# Side-chain replacements in a minibinder against FliW

The target was the flagellar assembly factor FliW from Bacillaceae.

Target sequence: MQIETKLFGQVEINEDDVFHFSSGLPGFEQEQQFILLPIDEAGIYQSMQSVQNANVALIVTNPYVFFKDYEFTIDASTLNSLEIETKQQVTVFTVLTLQDPFASTTANLQAPIIVNHTNNKGKQMILTDTLYTTKHPIMPNGKDVHADAHSQS

Starting binder: REIKFSKQDMITIEELKEIFKKLNKDGGEFWEIAKKIIERLKSQGIERISFGEAPEILKIIKRIAKQ

Predicted complex (target, then binder):
């Protein structure tokens, strides 16, 4: 099938590669079908593109590329809605807010996108853990740049 | 019931390489492209990926091989 994208124009996709977000994404609750389109040659960065709306896309990556100790709990509601039975079914993405220079790019570690890659069901979880933020720098200069310089309220 | 997820629940780049080696039934171009992508991932400091990223990388390899 063919879809329209702002970043890539018209793209041919396989219907079997479509991810299903039954509740949409926060801020895009009407967008329930997404496709991953590689931005770079190795697919380290991908566009999570709405199948239905060319103007809706999120830039995503594997959070463990930049955040080796990232750790979170997948709640029972998410496990049930995505039909997750084992950890091996889980794929995790973080949403990037690209900056110029790229080193200033931030990741939303507070709201990981969880996908069951065996059925392509997905959900963006909102973590209640106060250590993670929505604007976590991907390339800190060797120390935490968000939290410890200022008290968090 | 909940589950905790961390890097321990990911596959290593070496495990990914073994997966691609097993998928290399025809030899030739597929394996050469897979090795180049593996080296690209390593050069960016990537040590682990999700299990579901392997099929996405496979799609990339197949696209390059078609070109």
């Amino acid at each position: 099938m063919q879809i329209e994208t702002k970043l890539f124009g018209q793209v041919e996709i396989n219907e079997d590669d479509v991810f299903h977000f039954s509740s949409g994404l926060p801020g895009f609750e009407q967008e329930q079908q997404f496709i991953l389109l590689p931005i770079d040659e190795a697919g380290i960065y991908q566009s999570m593109q709405s199948v239905q709306n060319a103007n809706v896309a999120l830039i995503v990556t594997n959070p463990y590329v930049f955040f080796k100790d990232y750790e979170f709990t997948i709640d029972a509601s998410t496990l049930n809605s995505l039909e997750i039975e084992t950890k091996q079914q889980v794929t995790v993405f973080t949403v990037l807010t690209l900056q110029d220079p790229f080193a200033s790019t931030t990741a939303n570690l507070q709201a990981p996108i969880i996908v069951n890659h065996t059925n392509n069901k997905g959900k963006q979880m909102i973590l209640t853990d106060t250590l993670y933020t929505t604007k976590h720098p991907i390339m800190p200069n060797g120390k935490d740049v968000h939290a410890d310089a200022h008290s968090q309220s | 019931r909940e589950i905790k997820f961390s890097k321990q629940d990911m596959i290593t780049i070496e495990e990914l390489k073994e997966i691609f080696k097993k998928l290399n039934k025809d030899g030739g171009e597929f394996w050469e492209i897979a090795k180049k992508i593996i080296e690209r991932l390593k050069s960016q400091g990537i040590e682990r990926i999700s299990f579901g990223e392997a099929p996405e990388i496979l799609k990339i390899i197949k696209r390059i091989a078609k070109q």

All structures and outcomes here were computed rather than measured, so every statement about binding is a prediction.

## 1. F5I and Q44N

The starting binder served as the first reference. Its F5, in strand 1, lay against target Y64, F72, V90 and V92, while Q44, in helix 2, touched target I44. The pair of replacements was predicted to weaken binding greatly and was dropped.

I5 kept the backbone hydrogen bond to target F72 and reached I74, but left Y64 and V92. N44 still touched target I44, although neighbouring binder G45 lost its hydrogen bond to target K68. The contacts did not show which replacement was responsible.

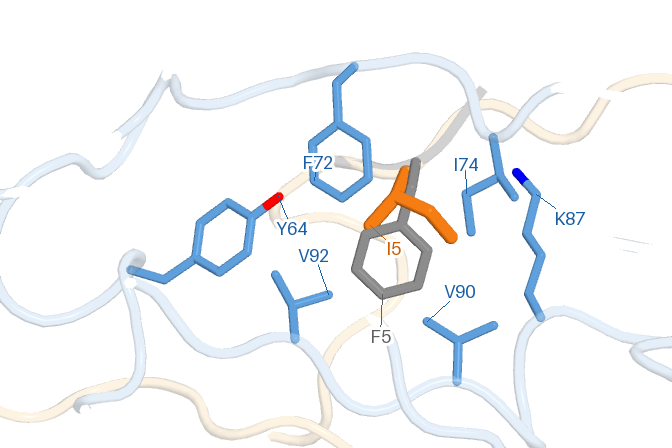
F5I near target Y64, F72, I74, V90 and V92, with the old side chain gray, the new one orange and target residues blue. Here and below, any dashes link polar atoms that lie close in one sampled model; the discussion ignores those that don't recur across predictions.

## 2. R48M and I60S

Binder R48, in a loop, hydrogen-bonded through its backbone to target N62, and I60, in helix 3, rested on target P38. This variant ranked far lower than the reference.

M48 preserved the backbone bond and added contact with target Y64, but S60 had no lasting partner. Small, polar serine was probably a poor substitute against the nonpolar proline ring.

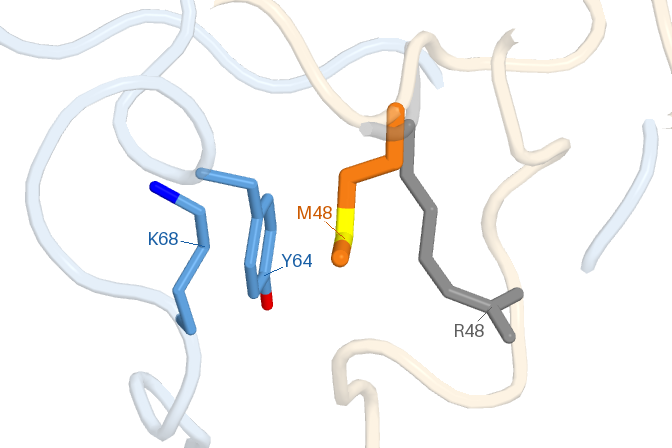
R48M with target Y64 and K68.

## 3. R1W and F5I

The binder's terminal R1 only grazed target D75, A76 and L79, whereas F5 sat among Y64, F72, V90 and V92. The result was expected to be a much weaker binder.

W1 settled against target L79 and E85. I5 again exchanged target Y64 and V92 for I74, which binder I3 stopped touching. The added tryptophan contacts did not translate into a better prediction, for reasons that remained unclear.

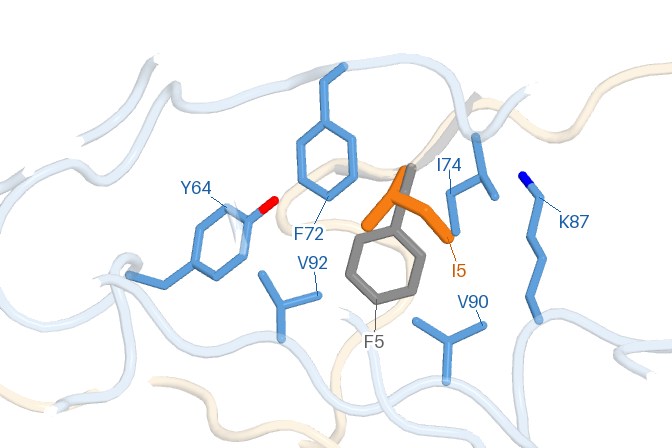
F5I with target Y64, F72, I74, K87, V90 and V92.

## 4. K4R and E53D

In strand 1, binder K4 formed a salt bridge with target E71 and a backbone hydrogen bond to K87. In helix 3, E53 lay against target N62 and hydrogen-bonded to it. The variant came out far behind in the prediction.

R4 retained lysine's interactions and added target F72 and T73. D53 kept its hydrogen bond but lost the close fit against N62, and binder S50 lost its bond to the target V92 backbone. Aspartate may have been too short here.

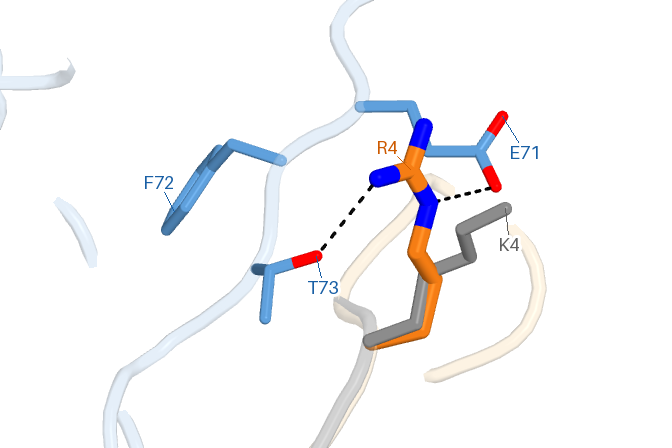
K4R with target E71, F72 and T73.

## 5. S6E, I46L and I60M

Binder loop residue S6 touched target E71, loop residue I46 touched target I44 and V65, and I60 met P38. Together, the replacements were predicted to weaken binding sharply.

E6 put a negative charge beside target E71, a likely source of repulsion. L46 shifted from target I44 toward Y64, and M60 from P38 to A42, so several changes could have contributed.

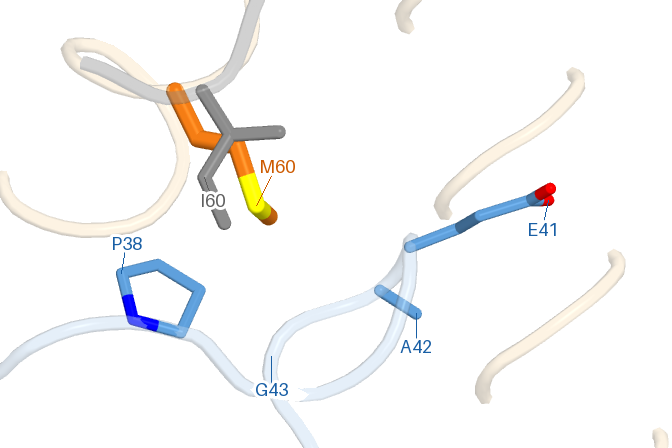
I60M with target P38, E41, A42 and G43.

## 6. I57L and I60V

Both binder residues were in helix 3, with I57 brushing target A42 and I60 resting on P38. The design ranked well below the reference.

Neither L57 nor V60 held a consistent target contact, and binder F51 lost target H117. Valine, one carbon smaller than isoleucine, may have fallen short of P38.

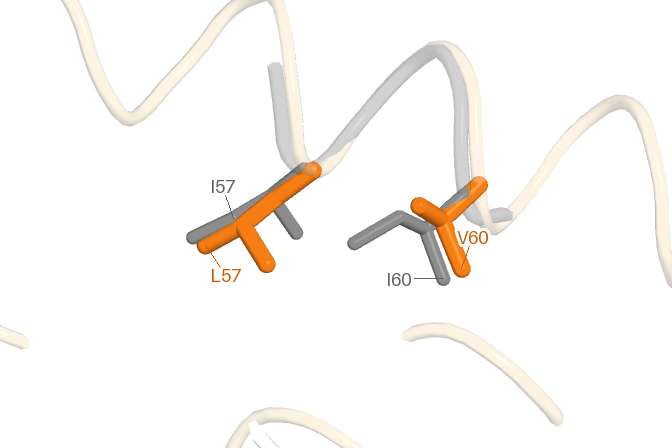
I60V and I57L, with the old binder laid onto the new pose and no target residue near enough to draw.

## 7. K4R and D9E

Binder K4 made a salt bridge with target E71, and D9, in the loop after strand 1, made one with target K87. A much weaker binder was expected from this pair.

The variant could not be placed reliably on the target, so its contacts offered no explanation. Both charges were conserved, and R4 had been accommodated in step 4, which cast some suspicion on the longer E9.

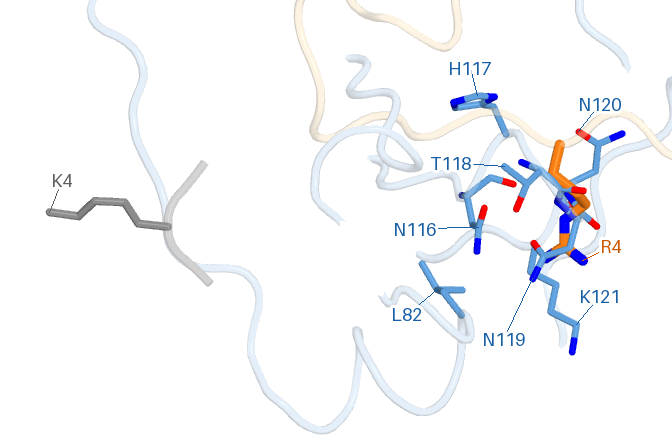
K4R with the variant laid onto the earlier design's pose, showing target L82 and N116 through K121.

## 8. E2P, Q44W and R63E

Binder E2, just before strand 1, contacted target T73 and D75. Q44 touched target I44, and R63, in helix 3, skimmed P38. The combination fell far behind in the prediction.

P2 made only glancing contacts, and E63 none that persisted. W44 reached target A42 as well as I44, but binder R40 lost its salt bridge to target E41 and binder L41 left I44. The bulky tryptophan may have displaced helix 2.

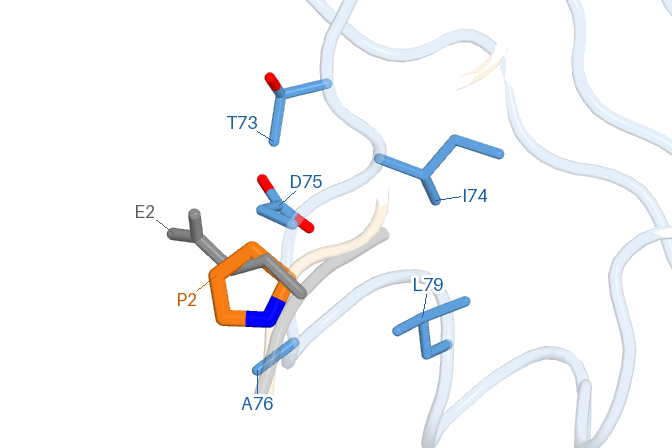
E2P with target T73, I74, D75, A76 and L79.

## 9. E2R and K4Y

Binder E2 lay against target T73 and D75, and K4 paired with E71. These replacements were predicted to weaken binding, and the reference stayed.

R2 kept only target T73, forming no salt bridge with the acidic D75. Y4 hydrogen-bonded to target E71 and retained the backbone bond to K87. Trading a charge pair for a neutral hydrogen bond plausibly accounted for some of the loss.

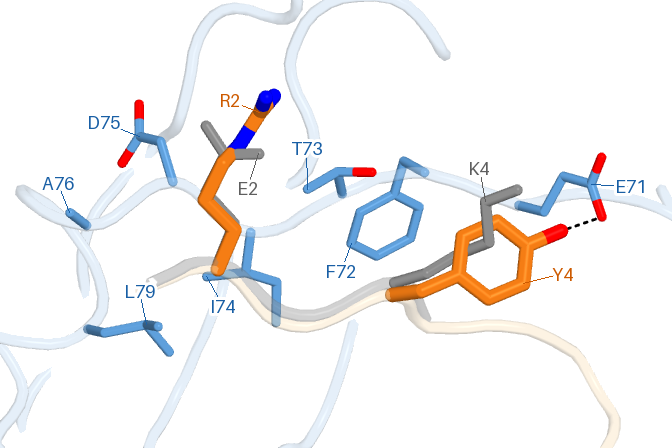
K4Y and E2R with target E71 through A76 and L79.

## 10. I37Q and G52A

Binder I37, in helix 2, touched target A42, while G52, in helix 3, hydrogen-bonded through its backbone to target T91. The variant ranked far lower.

No dependable bound arrangement emerged. Glutamine could have spoiled a nonpolar contact, or alanine's methyl group could have crowded a close backbone approach, but neither idea could be checked.

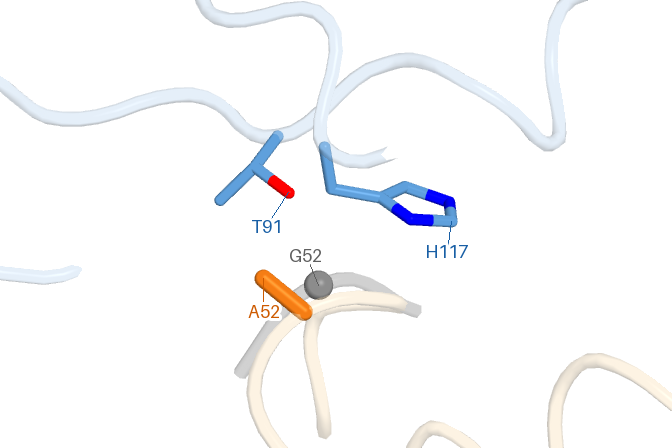
G52A with target T91 and H117.

## 11. S6L and L41M

Binder S6 sat beside target E71, and L41, in helix 2, leaned on target I44. The prediction put this design far behind the reference.

Its position on the target was too uncertain to assign contacts. A large nonpolar leucine beside a carboxylate may have been unfavorable, though the methionine could also have mattered.

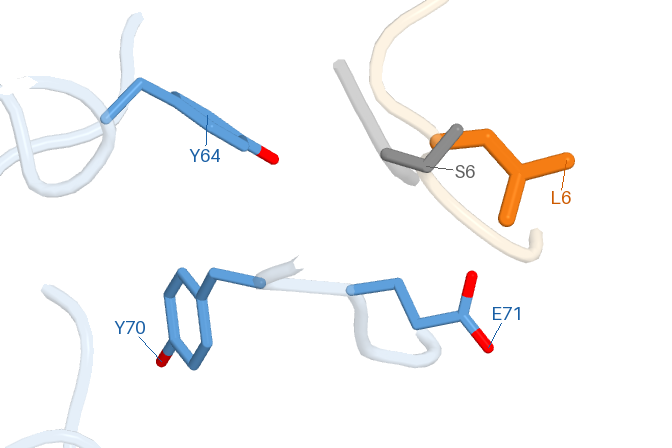
S6L with target Y64, Y70 and E71.

## 12. F5I and P55K

Binder F5 contacted target Y64, F72, V90 and V92, while P55, in helix 3, had no regular partner. The pair was predicted to strengthen binding and became the new reference.

K55 lay along target H117, hydrogen-bonding to its side chain and backbone. I5 kept its backbone bond and touched target F72, I74, K87 and V90. The gain came despite binder K7 losing a salt bridge, and S50 and G52 losing hydrogen bonds. Since F5I had also appeared in lower-ranked designs, the new H117 interactions were the likelier cause, although P55K was not tested alone.

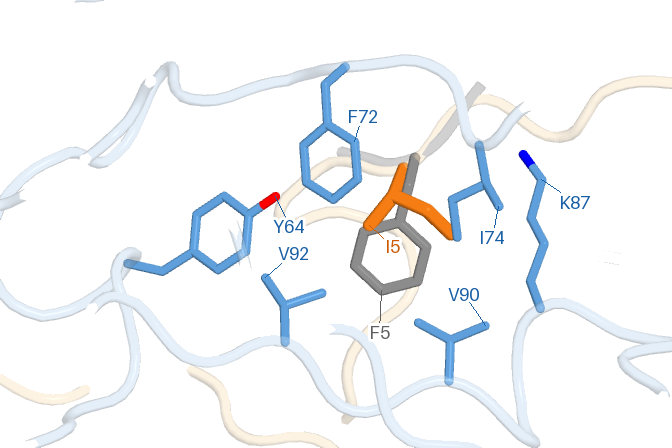
F5I with target Y64, F72, I74, K87, V90 and V92.

## 13. E56Q and I60L

Along binder helix 3, E56 touched target L36 and I60 touched P38. This variant was expected to be a weaker binder than the new reference.

Q56 still met target L36, but L60 moved from P38 to A42. Leucine has the same size as isoleucine, so its different branching may have mattered, as might the charge removed at position 56.

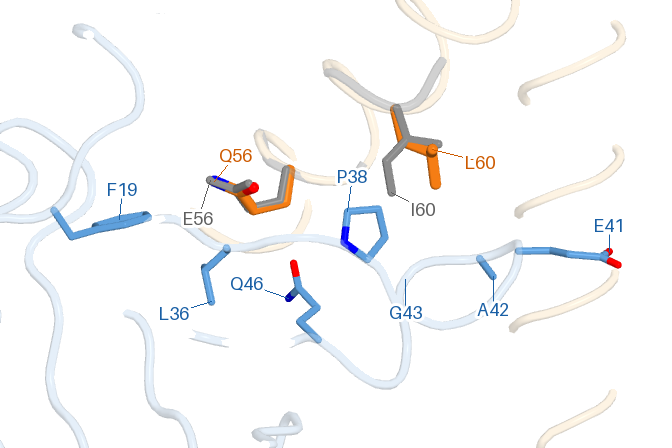
I60L and E56Q with target F19, L36, P38, A42 and Q46.

## 14. M10L, L41M and I60L

Binder loop residue M10 contacted target Y64, L41 contacted target I44, and I60 contacted P38. The design ranked far lower and was set aside.

L10 kept target Y64, but M41 only brushed I44, and L60 again left P38 for A42. Loosening these nonpolar contacts probably outweighed the restored salt bridge between binder K7 and target D69.

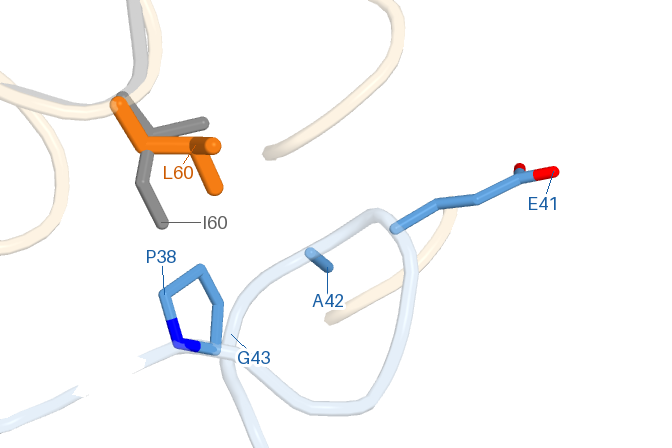
I60L with target P38, E41, A42 and G43.

## 15. K7F, M10L and I46V

Binder loop residues K7 and M10 both touched target Y64, and I46 lay against target I44 and V65. The variant came out ahead in the prediction, and all three replacements were carried into the reference.

F7 contacted target Y64 and K68, while L10 and V46 kept their predecessors' partners. Binder L41 gained target A42 and E47 gained K68, though S50 no longer rested against T91. An aromatic ring may suit the tyrosine and the nonpolar stem of K68 better than lysine did, but the contributions were not separated.

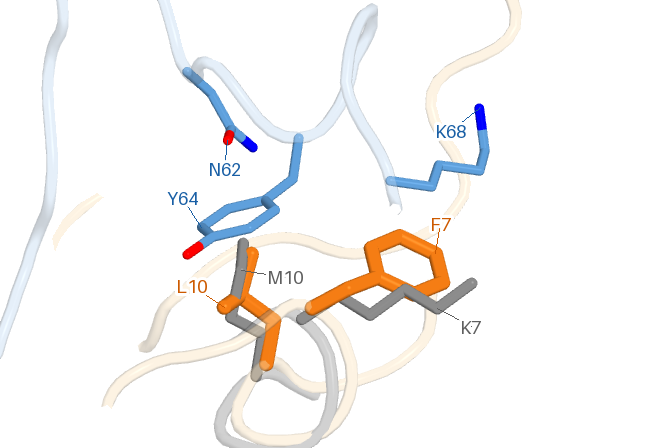
K7F and M10L with target N62, Y64 and K68.

## 16. E2K, R40L and E53Q

Binder E2 touched target T73. R40, in helix 2, formed a salt bridge with target E41 and touched A42, and E53 hydrogen-bonded to N62. Predicted binding was essentially unchanged, so the reference was retained.

K2 kept target T73, and Q53 kept N62 while adding T91, F93 and a hydrogen bond to the V92 backbone. L40 touched target E41 and A42 but could not form a salt bridge. Binder K36 paired with E41 instead, perhaps compensating.

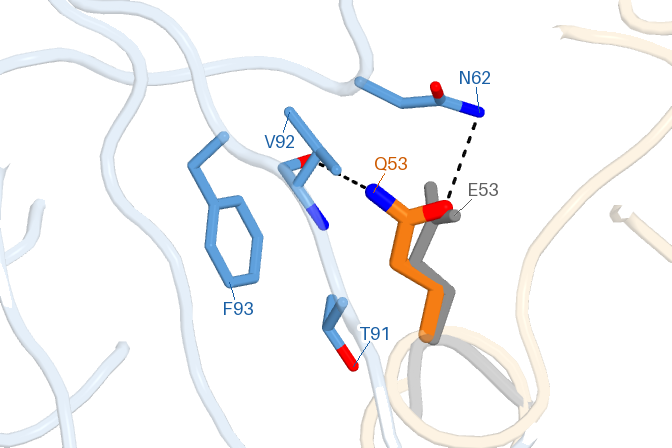
E53Q with target N62, T91, V92 and F93.

## 17. R1Y, K55R and E56D

In the reference, binder R1 touched target L79 and hydrogen-bonded to the I84 backbone. K55 engaged target H117, and E56 rested on L36. The replacements were predicted to weaken binding substantially.

Y1 and D56 barely reached the target. R55 kept the bond to the target H117 backbone but exchanged the side-chain bond for one to N120, and binder F51 lost H117. These combined losses probably explained the decline.

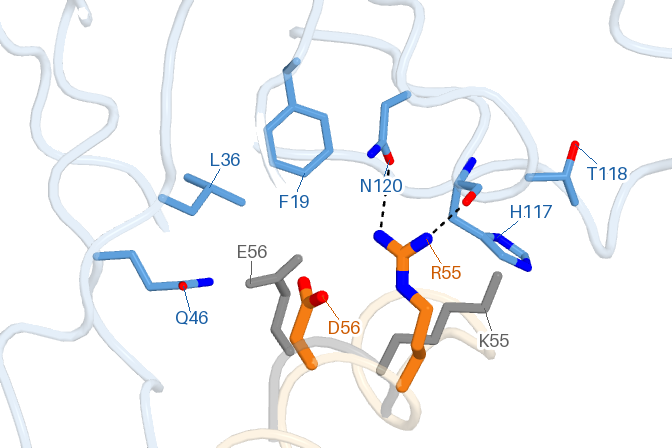
K55R and E56D with target F19, L36, H117 and N120.

## 18. K36R and E53Q

Binder K36, in helix 2, had no persistent target contact, and E53 hydrogen-bonded to target N62. The variant ranked about level with the reference and was not adopted.

R36 formed a salt bridge with target E41, while Q53 kept N62 and added T91. The extra contacts brought no clear predicted benefit, possibly because binder R40 already paired with E41.

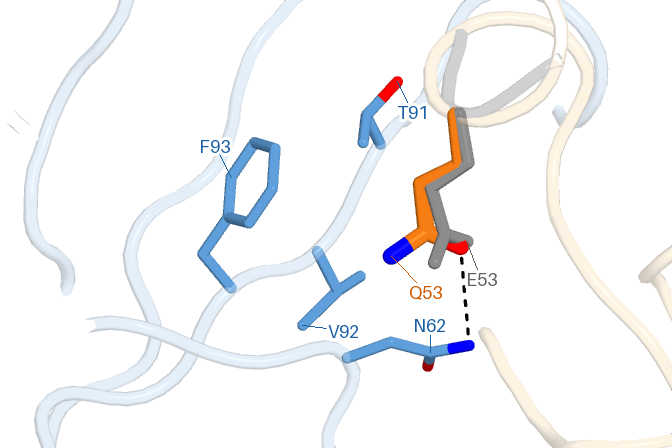
E53Q with target N62, T91, V92 and F93.

## The best design and what FliW wants

The best design came from step 15 and carried F5I, K7F, M10L, I46V and P55K. It ranked far higher than the starting binder, with a confidently predicted interface.

Final binder: REIKISFQDLITIEELKEIFKKLNKDGGEFWEIAKKIIERLKSQGVERISFGEAKEILKIIKRIAKQ

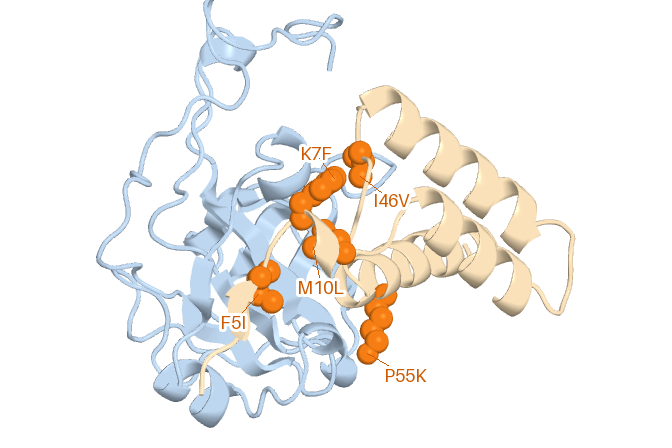
The whole final complex, with the target pale blue, the binder pale orange and side chains that differ from the start as orange spheres.

The predictions favored a binder strand whose I3 and I5 backbones paired with target I74 and F72, flanked by K4 and D9 in salt bridges with target E71 and K87. They favored nonpolar side chains at binder positions 5, 7 and 10 around target Y64, and I37, L41 and V46 against the patch formed by target A42, I44 and V65. A nearby positive charge suited target E41.

In helix 3, the favored arrangement had binder F51 and K55 at target H117, glutamate or glutamine at position 53 against N62, E56 on L36, K59 paired with D17, and I60 on P38. Every replacement of I60 lost that contact and belonged to a lower-ranked design.

The predictions argued against shortening binder positions 53, 56 or 60, enlarging S6 or G52, placing a negative charge beside target E71, and using methionine at binder position 41. Because replacements were always made in groups, these preferences remained inferences about individual positions.